# Side-chain variants of a minibinder against a HEPN domain protein

The target is a HEPN domain-containing protein from Chloroflexota.

Target sequence: MDDPTWKEVALYIENAHESLSVAKLNLDNDFYAAAINRAYYAIFYAANALLVTKNLSRSKHTGVLAAFRQHFVKTGLVSPELSEIYGQVMDDRHEGDYELITATSQEDAAIDLQQAHRFVDAVEAWLTKESWL

Starting binder sequence: SERQAFFDAVFREFLDLHAEAKRAMRAAGQERVTPDQLFYAGNDFGFEIVEEAGLDDEDIEDLIDVVYRAAVEISR

In silico complex, binder last:
């Protein structure tokens, strides 16, 4: 049994929850692009927690997404809805980084934060079911 | 280099694949086609390349990133 691996899973989930809290603060203060960015990181950290349970690690954001899809979505371990949430929030984060003219709306940020909560909750439920939490 | 030529060829192949996927999505009534929608549509073909070329983990990550960059380019 690898005690550091268990701690790493827990640390990723802790970071995911912190990111959700920061996203909420940004949303409440009308920093919508920043809220989406933190919602994305919540998803990213939760996905990494899943990868740790399979002794997987990726150095790039696209690698984390691809490994999550291959090892958890395609295999049926988690709902395909989580794959859709991940991709949609990643797309919204990407647009926020490029758009100097088009402002990110409150509605977009609120939806992405809600979806990030659903993603983190589903991952946490899976990790609890599989005795990682 | 041979490695660079390989990834350049993958990039060009996915530009074509993503452009075709974008056209199909637009023909089906989709007003906006996003980078992830194109990226995900190419997932199975990306896996075929990994298996056929026998890529190591570093090359797999670089291939995935190349496919995503092509999706971003076409989505614009």
């Amino acid at each position: 049994m690898d005690d550091p691996t268990w701690k790493e899973v827990a640390l990723y989930i802790e970071n995911a929850h912190e990111s959700l809290s920061v996203a909420k603060l940004n949303l409440d203060n009308d920093f919508y692009a920043a809220a989406i960015n933190r919602a994305y990181y919540a998803i990213f950290y939760a996905a990494n927690a899943l990868l740790v349970t399979k002794n997987l690690s990726r150095s790039k954001h696209t690698g984390v997404l691809a490994a999550f899809r291959q090892h958890f979505v395609k295999t049926g371990l988690v709902s395909p809805e989580l794959s859709e949430i991940y991709g949609q929030v990643m797309d919204d984060r990407h647009e926020g980084d490029y758009e100097l003219i088009t402002a990110t709306s409150q509605e977009d940020a609120a939806i992405d934060l809600q979806q990030a909560h659903r993603f983190v909750d589903a991952v946490e439920a899976w990790l609890t079911k599989e005795s990682w939490l | 280099s041979e490695r660079q030529a390989f990834f350049d060829a993958v990039f060009r192949e996915f530009l074509d694949l993503h452009a075709e996927a974008k056209r199909a999505m637009r023909a089906a009534g989709q007003e906006r086609v996003t980078p992830d929608q194109l990226f995900y549509a190419g997932n199975d073909f990306g896996f075929e390349i990994v298996e056929e070329a026998g890529l190591d983990d570093e090359d797999i990550e670089d291939l995935i990133d190349v496919v995503y960059r092509a999706a971003v380019e076409i989505s614009r």

All structures and outcomes below come from a structural model, and are plausible predictions that no experiment has checked.

## Helix 3 and the target's basic loop

The first design puts aspartate in place of the binder's Glu61, and the mutation is computed to be strongly favorable. Glu61, on helix 3, rests against the target's Arg58 and Ser59, with hydrogen bonds to the Ser59 side chain and the backbone of Ser59 and Lys60. Aspartate keeps both bonds to Ser59, lies against Arg58 and Lys60, and adds a salt bridge to Arg58. Nearby, the binder's Asp65 gains a salt bridge to the target's Lys60 and a hydrogen bond to its Thr62.

Shorter by one methylene group, aspartate probably holds the same charge at a better distance from this basic loop. The Asp61 design becomes the incumbent, on which further mutations are made and against which they are judged.

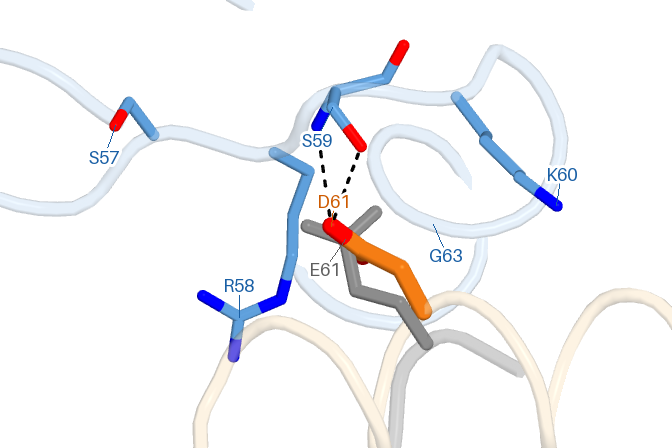
Aspartate (orange) in place of Glu61 (gray), with the target's Arg58, Ser59 and Lys60 among the residues in blue. The close-ups each come from a single predicted structure, whose polar contacts are dashed; the text goes by what most predictions agree on, which may be fewer bonds.

## The face of helix 2

Tryptophan in place of the binder's Phe47 is computed to be strongly unfavorable. Phe47 lies against Ala66 and Gln70 on a target helix, whereas the variant cannot be placed on the target with confidence. The larger ring may be hard to accommodate in this particular binder sequence, but there are no reliable new contacts to confirm that.

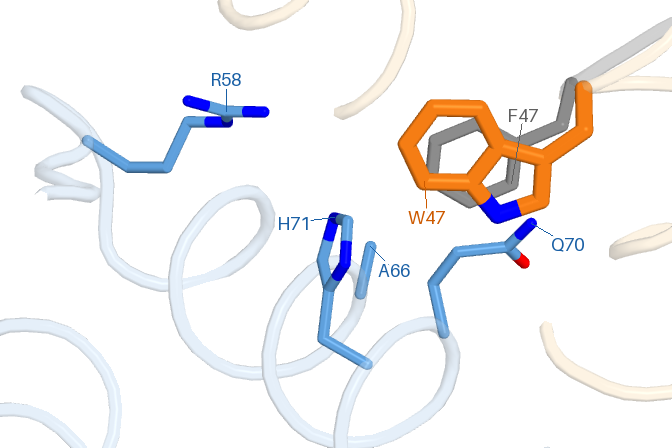
Tryptophan in place of Phe47, laid onto the incumbent's pose near the target's Ala66, Gln70 and His71.

The next design has tyrosine in place of the binder's Asn43, a mutation computed to be unfavorable by a wide margin. Asn43 only grazes the target's Ala66, Gln70 and Lys74, and with tyrosine the model finds no dependable complex. A lightly engaged position does not necessarily have room for an aromatic ring.

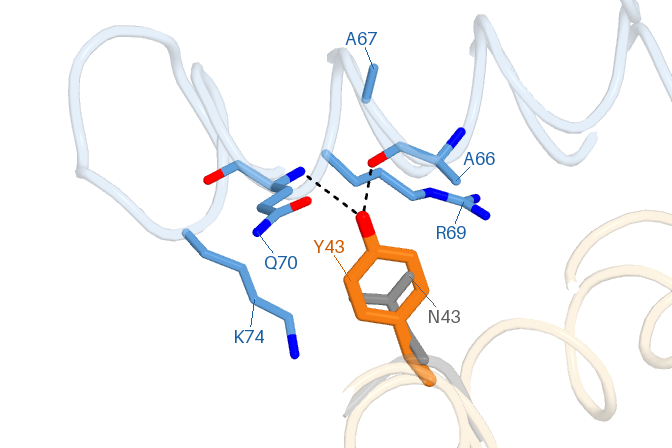
Tyrosine in place of Asn43, near the target's Ala66, Gln70 and Lys74.

With leucine in place of Phe47, the computed effect is very unfavorable. Leucine still meets the target's Gln70 but loses Ala66, and the binder's Asp61 no longer rests on the target's Lys60. Hydrophobic character alone seems insufficient here, perhaps because a flat ring covers this helix surface better than a branched chain does.

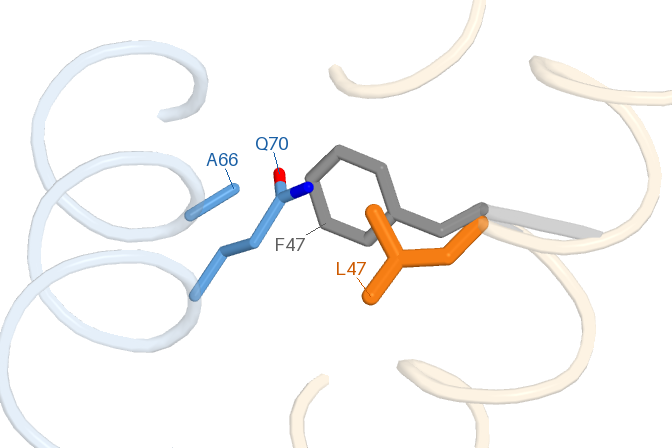
Leucine in place of Phe47, beside the target's Ala66 and Gln70.

Glutamine in place of the binder's Tyr40 is computed to be markedly unfavorable. Both side chains lie against the target's Arg69, and glutamine even adds a hydrogen bond to its Glu84. Elsewhere, however, the binder's Phe47 loses the target's Ala66, and Asp61 loses its packing against Lys60. An exposed hydrogen bond competes with water, and probably cannot make up for a ring that helps seat the binder.

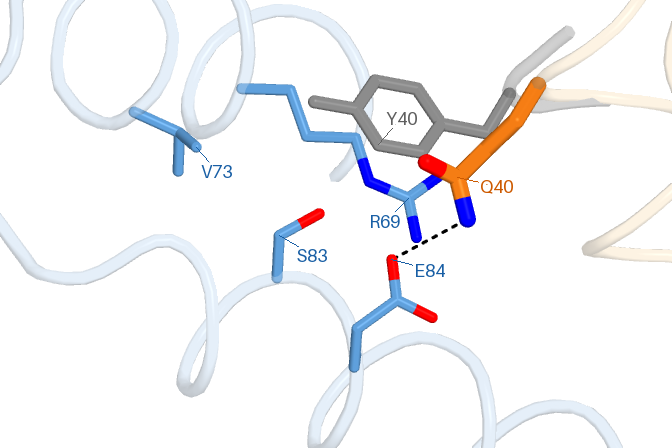
Glutamine in place of Tyr40, with the target's Arg69, Val73, Ser83 and Glu84.

## The carboxylates of helix 3

Threonine in place of the binder's Asp61 is computed to be highly unfavorable. Aspartate engages the target's Arg58, Ser59 and Lys60, while the threonine variant has no trustworthy docked arrangement. Its hydroxyl can form hydrogen bonds, but a neutral, branched side chain cannot supply the salt bridge to Arg58, which may explain the loss.

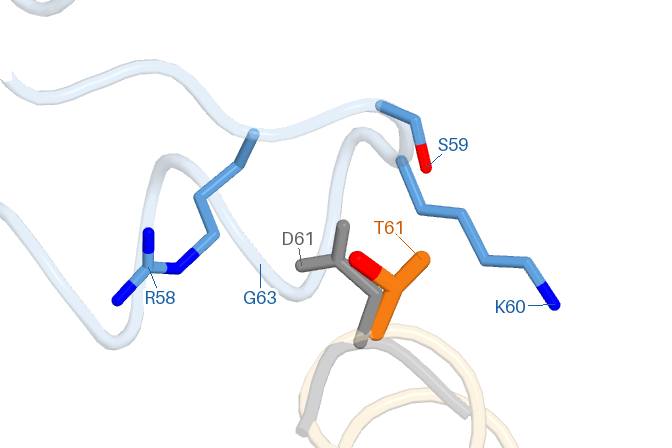
Threonine in place of Asp61, overlaid on the incumbent's pose beside the target's Arg58, Ser59 and Lys60.

For lysine in place of the binder's Asp65, the computed outcome is strongly unfavorable. Asp65 pairs with the target's Lys60 and hydrogen-bonds to its Thr62, and the variant's position on the target is uncertain. Reversing the charge would bring two lysines together, so repulsion is a reasonable suspect.

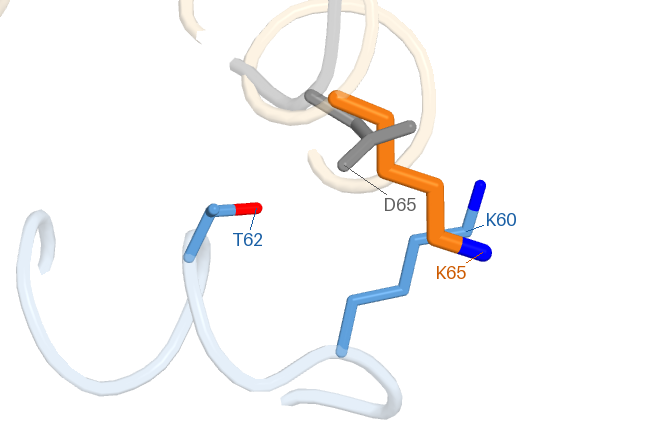
Lysine in place of Asp65, laid onto the incumbent's pose with the target's Lys60 and Thr62.

Asparagine in place of Asp65 is also computed to be strongly unfavorable, and again no confident complex emerges. The amide is about the size of the carboxylate and would not repel the target's Lys60. Repulsion therefore cannot explain both results, and together they suggest that this position needs the carboxylate itself.

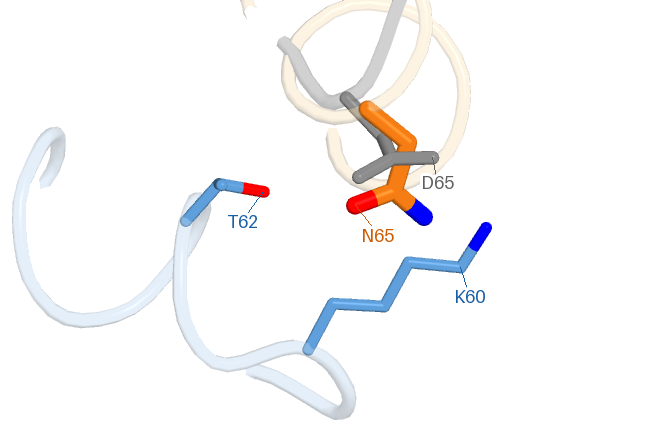
Asparagine in place of Asp65, overlaid on the incumbent's pose near the target's Lys60 and Thr62.

## The C-terminus

Phenylalanine in place of the binder's last residue, Arg76, is computed to be roughly neutral. In the incumbent, arginine only brushes the target's Tyr98, and phenylalanine makes no persistent contact. This chain end appears to contribute little with either residue, and the incumbent keeps Arg76.

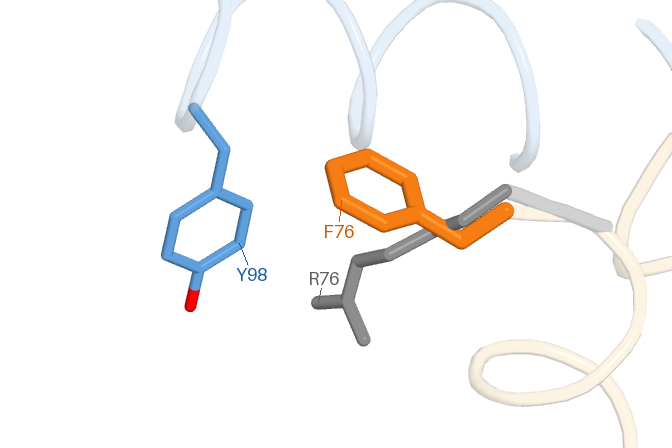
Phenylalanine in place of Arg76, with the target's Tyr98.

## Around the target's Arg69 and Gln70

A design with glycine in place of the binder's Asp36 is computed to be very unfavorable. Asp36 forms a salt bridge with the target's Arg69, sits against Gly87 and makes a backbone hydrogen bond to Asp91, although its charge lies close to that of Asp91. The glycine variant cannot be docked reliably. Any relief from repulsion is probably outweighed by the missing salt bridge and by glycine's tendency to loosen a helix.

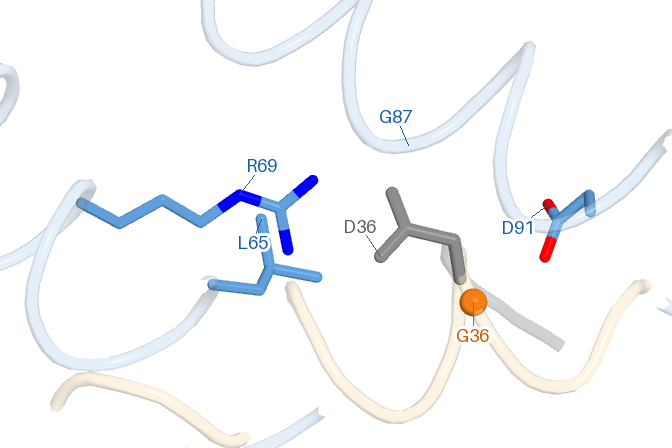
Glycine in place of Asp36, among the target's Leu65, Arg69, Gly87 and Asp91.

Tyrosine in place of Phe47 is computed to be unfavorable, though less so than leucine. The ring keeps the target's Gln70 but loses Ala66. The added hydroxyl may shift it away from that small nonpolar patch, so being aromatic does not seem to be enough.

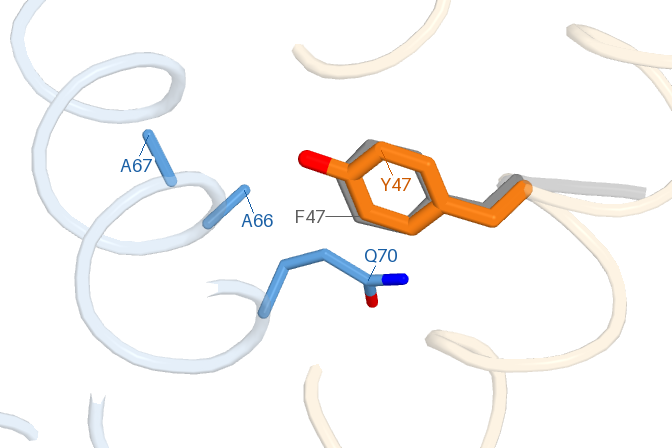
Tyrosine in place of Phe47, next to the target's Ala66, Ala67 and Gln70.

Putting lysine in place of Tyr40 is computed to be heavily unfavorable. Where tyrosine lies along the target's Arg69, lysine yields no well-defined complex. Like glutamine it removes the ring, and it would also set a positive charge beside the arginine.

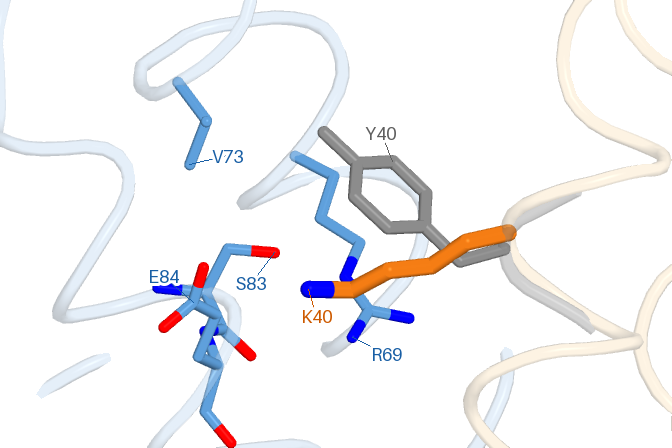
Lysine in place of Tyr40, laid onto the incumbent's pose near the target's Arg69, Val73 and Glu84.

## Beside the target's Arg58

Histidine in place of the binder's Asp61 is computed to be unfavorable by a large margin. The model gives no credible arrangement to replace aspartate's network with the target's Arg58, Ser59 and Lys60. Histidine is bulkier and mostly neutral. Taken with glutamate and threonine, it suggests that this site prefers a side chain both short and negative.

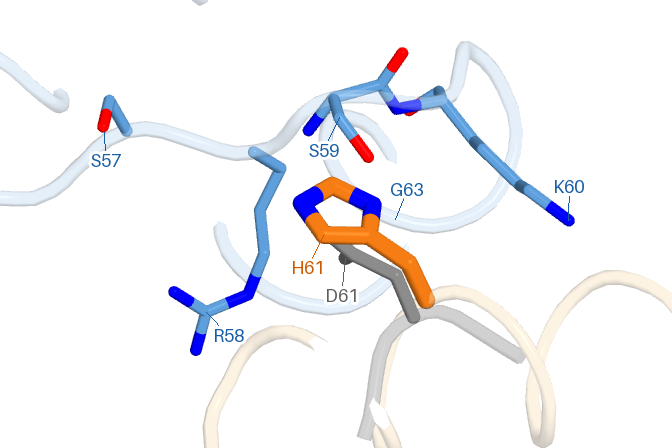
Histidine in place of Asp61, overlaid on the incumbent's pose with the target's Arg58, Ser59 and Lys60.

Threonine in place of the binder's Ile60, on helix 3, is computed to be favorable. Isoleucine makes only glancing contact with the target's Arg58, and threonine has no steady partner. The binder also loses the salt bridge from Asp65 to the target's Lys60, and the contact of Val72 with the target's His94, so the contacts do not explain the gain. This design, carrying Thr60 and Asp61, becomes the incumbent.

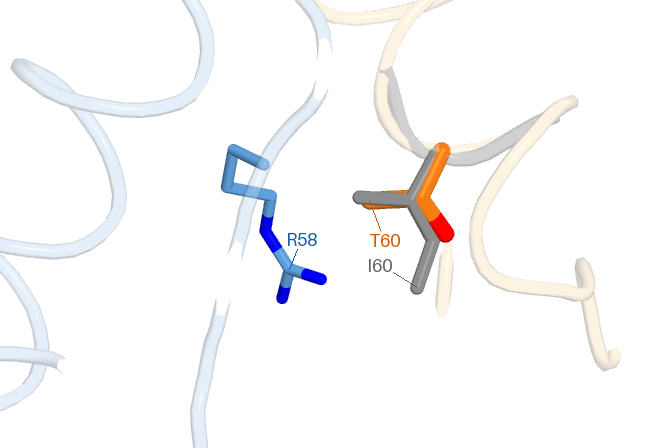
Threonine in place of Ile60, beside the target's Arg58.

## Helix 2 along the target's Ala66 to Lys74

With tyrosine in place of the binder's Asp44, the design is computed to be strongly unfavorable. Asp44 forms a salt bridge with the target's Lys74, whereas tyrosine finds no lasting contact. The binder's Asp65 and Val72 regain the contacts just lost, while Asp61 stops packing against the target's Lys60. The charge pair with Lys74 appears to be worth more than what is recovered.

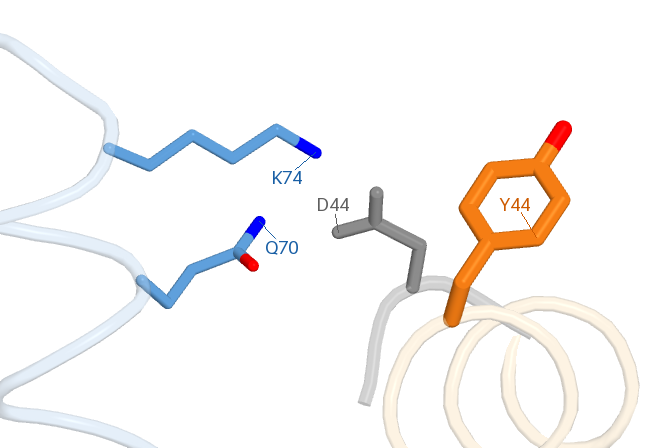
Tyrosine in place of Asp44, with the target's Gln70 and Lys74.

Glycine in place of Tyr40 is computed to be highly unfavorable. Contact with the target's Arg69 nearly vanishes, and the losses extend to helix 3. There the binder's Asp57 loses a salt bridge to the target's Arg58, while Asp61 and Ile64 come away from the target's Lys60 and Ala66, respectively. As with glutamine, removing the ring seems to disturb how both helices sit.

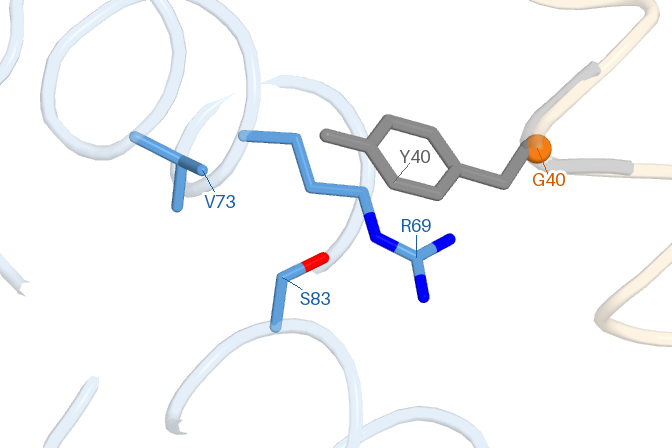
Glycine in place of Tyr40, near the target's Arg69, Val73 and Ser83.

Tryptophan in place of Phe47, now in the binder carrying Thr60, is computed to be favorable, and this design becomes the incumbent. Unlike leucine and tyrosine, the indole keeps contact with both Ala66 and Gln70 of the target. The binder's Asn43 gains a hydrogen bond to Gln70, while its Ile64 and Val72 settle against the target's Gly63 and His94, respectively.

The same mutation is strongly unfavorable alongside Ile60, and the two tryptophan designs differ only at that position. The smaller threonine may leave room for the larger ring, although the contacts do not establish this. A mutation rejected in one sequence can deserve another test once a second position has changed.

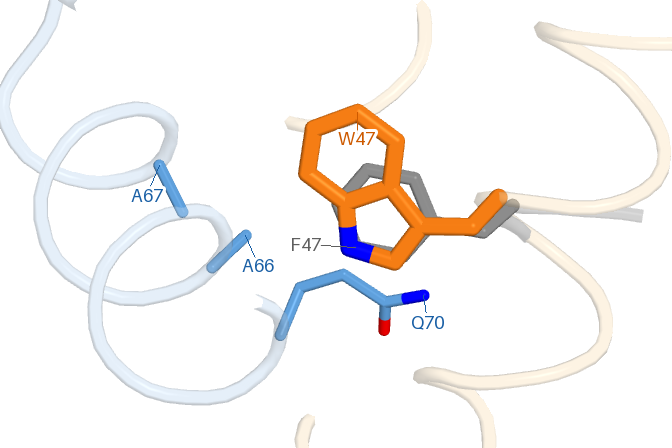
Tryptophan in place of Phe47 in the Thr60 binder, with the target's Ala66, Ala67 and Gln70.

## The whole interface

The best design of the series combines Trp47, Thr60 and Asp61. It is computed to be far more favorable than the starting binder, and its interface is predicted with confidence.

Final binder sequence: SERQAFFDAVFREFLDLHAEAKRAMRAAGQERVTPDQLFYAGNDFGWEIVEEAGLDDEDTDDLIDVVYRAAVEISR

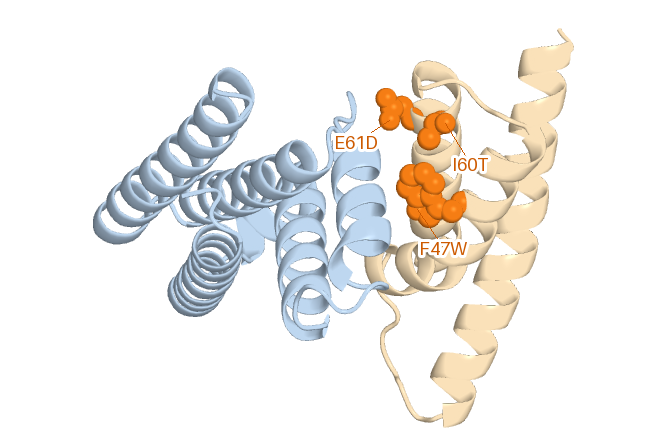
The final complex, with the target in pale blue, the binder in pale orange, and Trp47, Thr60 and Asp61 as orange spheres.

The predictions favor a binder that meets this target's basic residues with carboxylates. On helix 3, Asp57 and Asp61 pair with the target's Arg58, and Asp62 pairs with its Lys60. Position 61 does best with aspartate, which also hydrogen-bonds to the target's Ser59. Asp65 is preferred to an amide or a lysine, and in the final complex it rests on the target's Lys60 and bonds to Thr62. On helix 2, Asp36 and Asp44 pair with the target's Arg69 and Lys74.

Between these charges, the predictions favor broad rings: Tyr40 against the target's Arg69, and a ring at position 47 that covers both Ala66 and Gln70. Tryptophan serves best there when the binder has Thr60, and phenylalanine when it has Ile60. The binder's Phe39, Ile64, Tyr68 and Val72 complete the modelled packing, though no design varies them.

The changes to avoid, by these predictions, are removing or reversing the charge at binder positions 36, 44, 61 and 65, taking the ring from position 40, putting leucine or tyrosine at position 47, and replacing the small, polar Asn43 with a bulky tyrosine.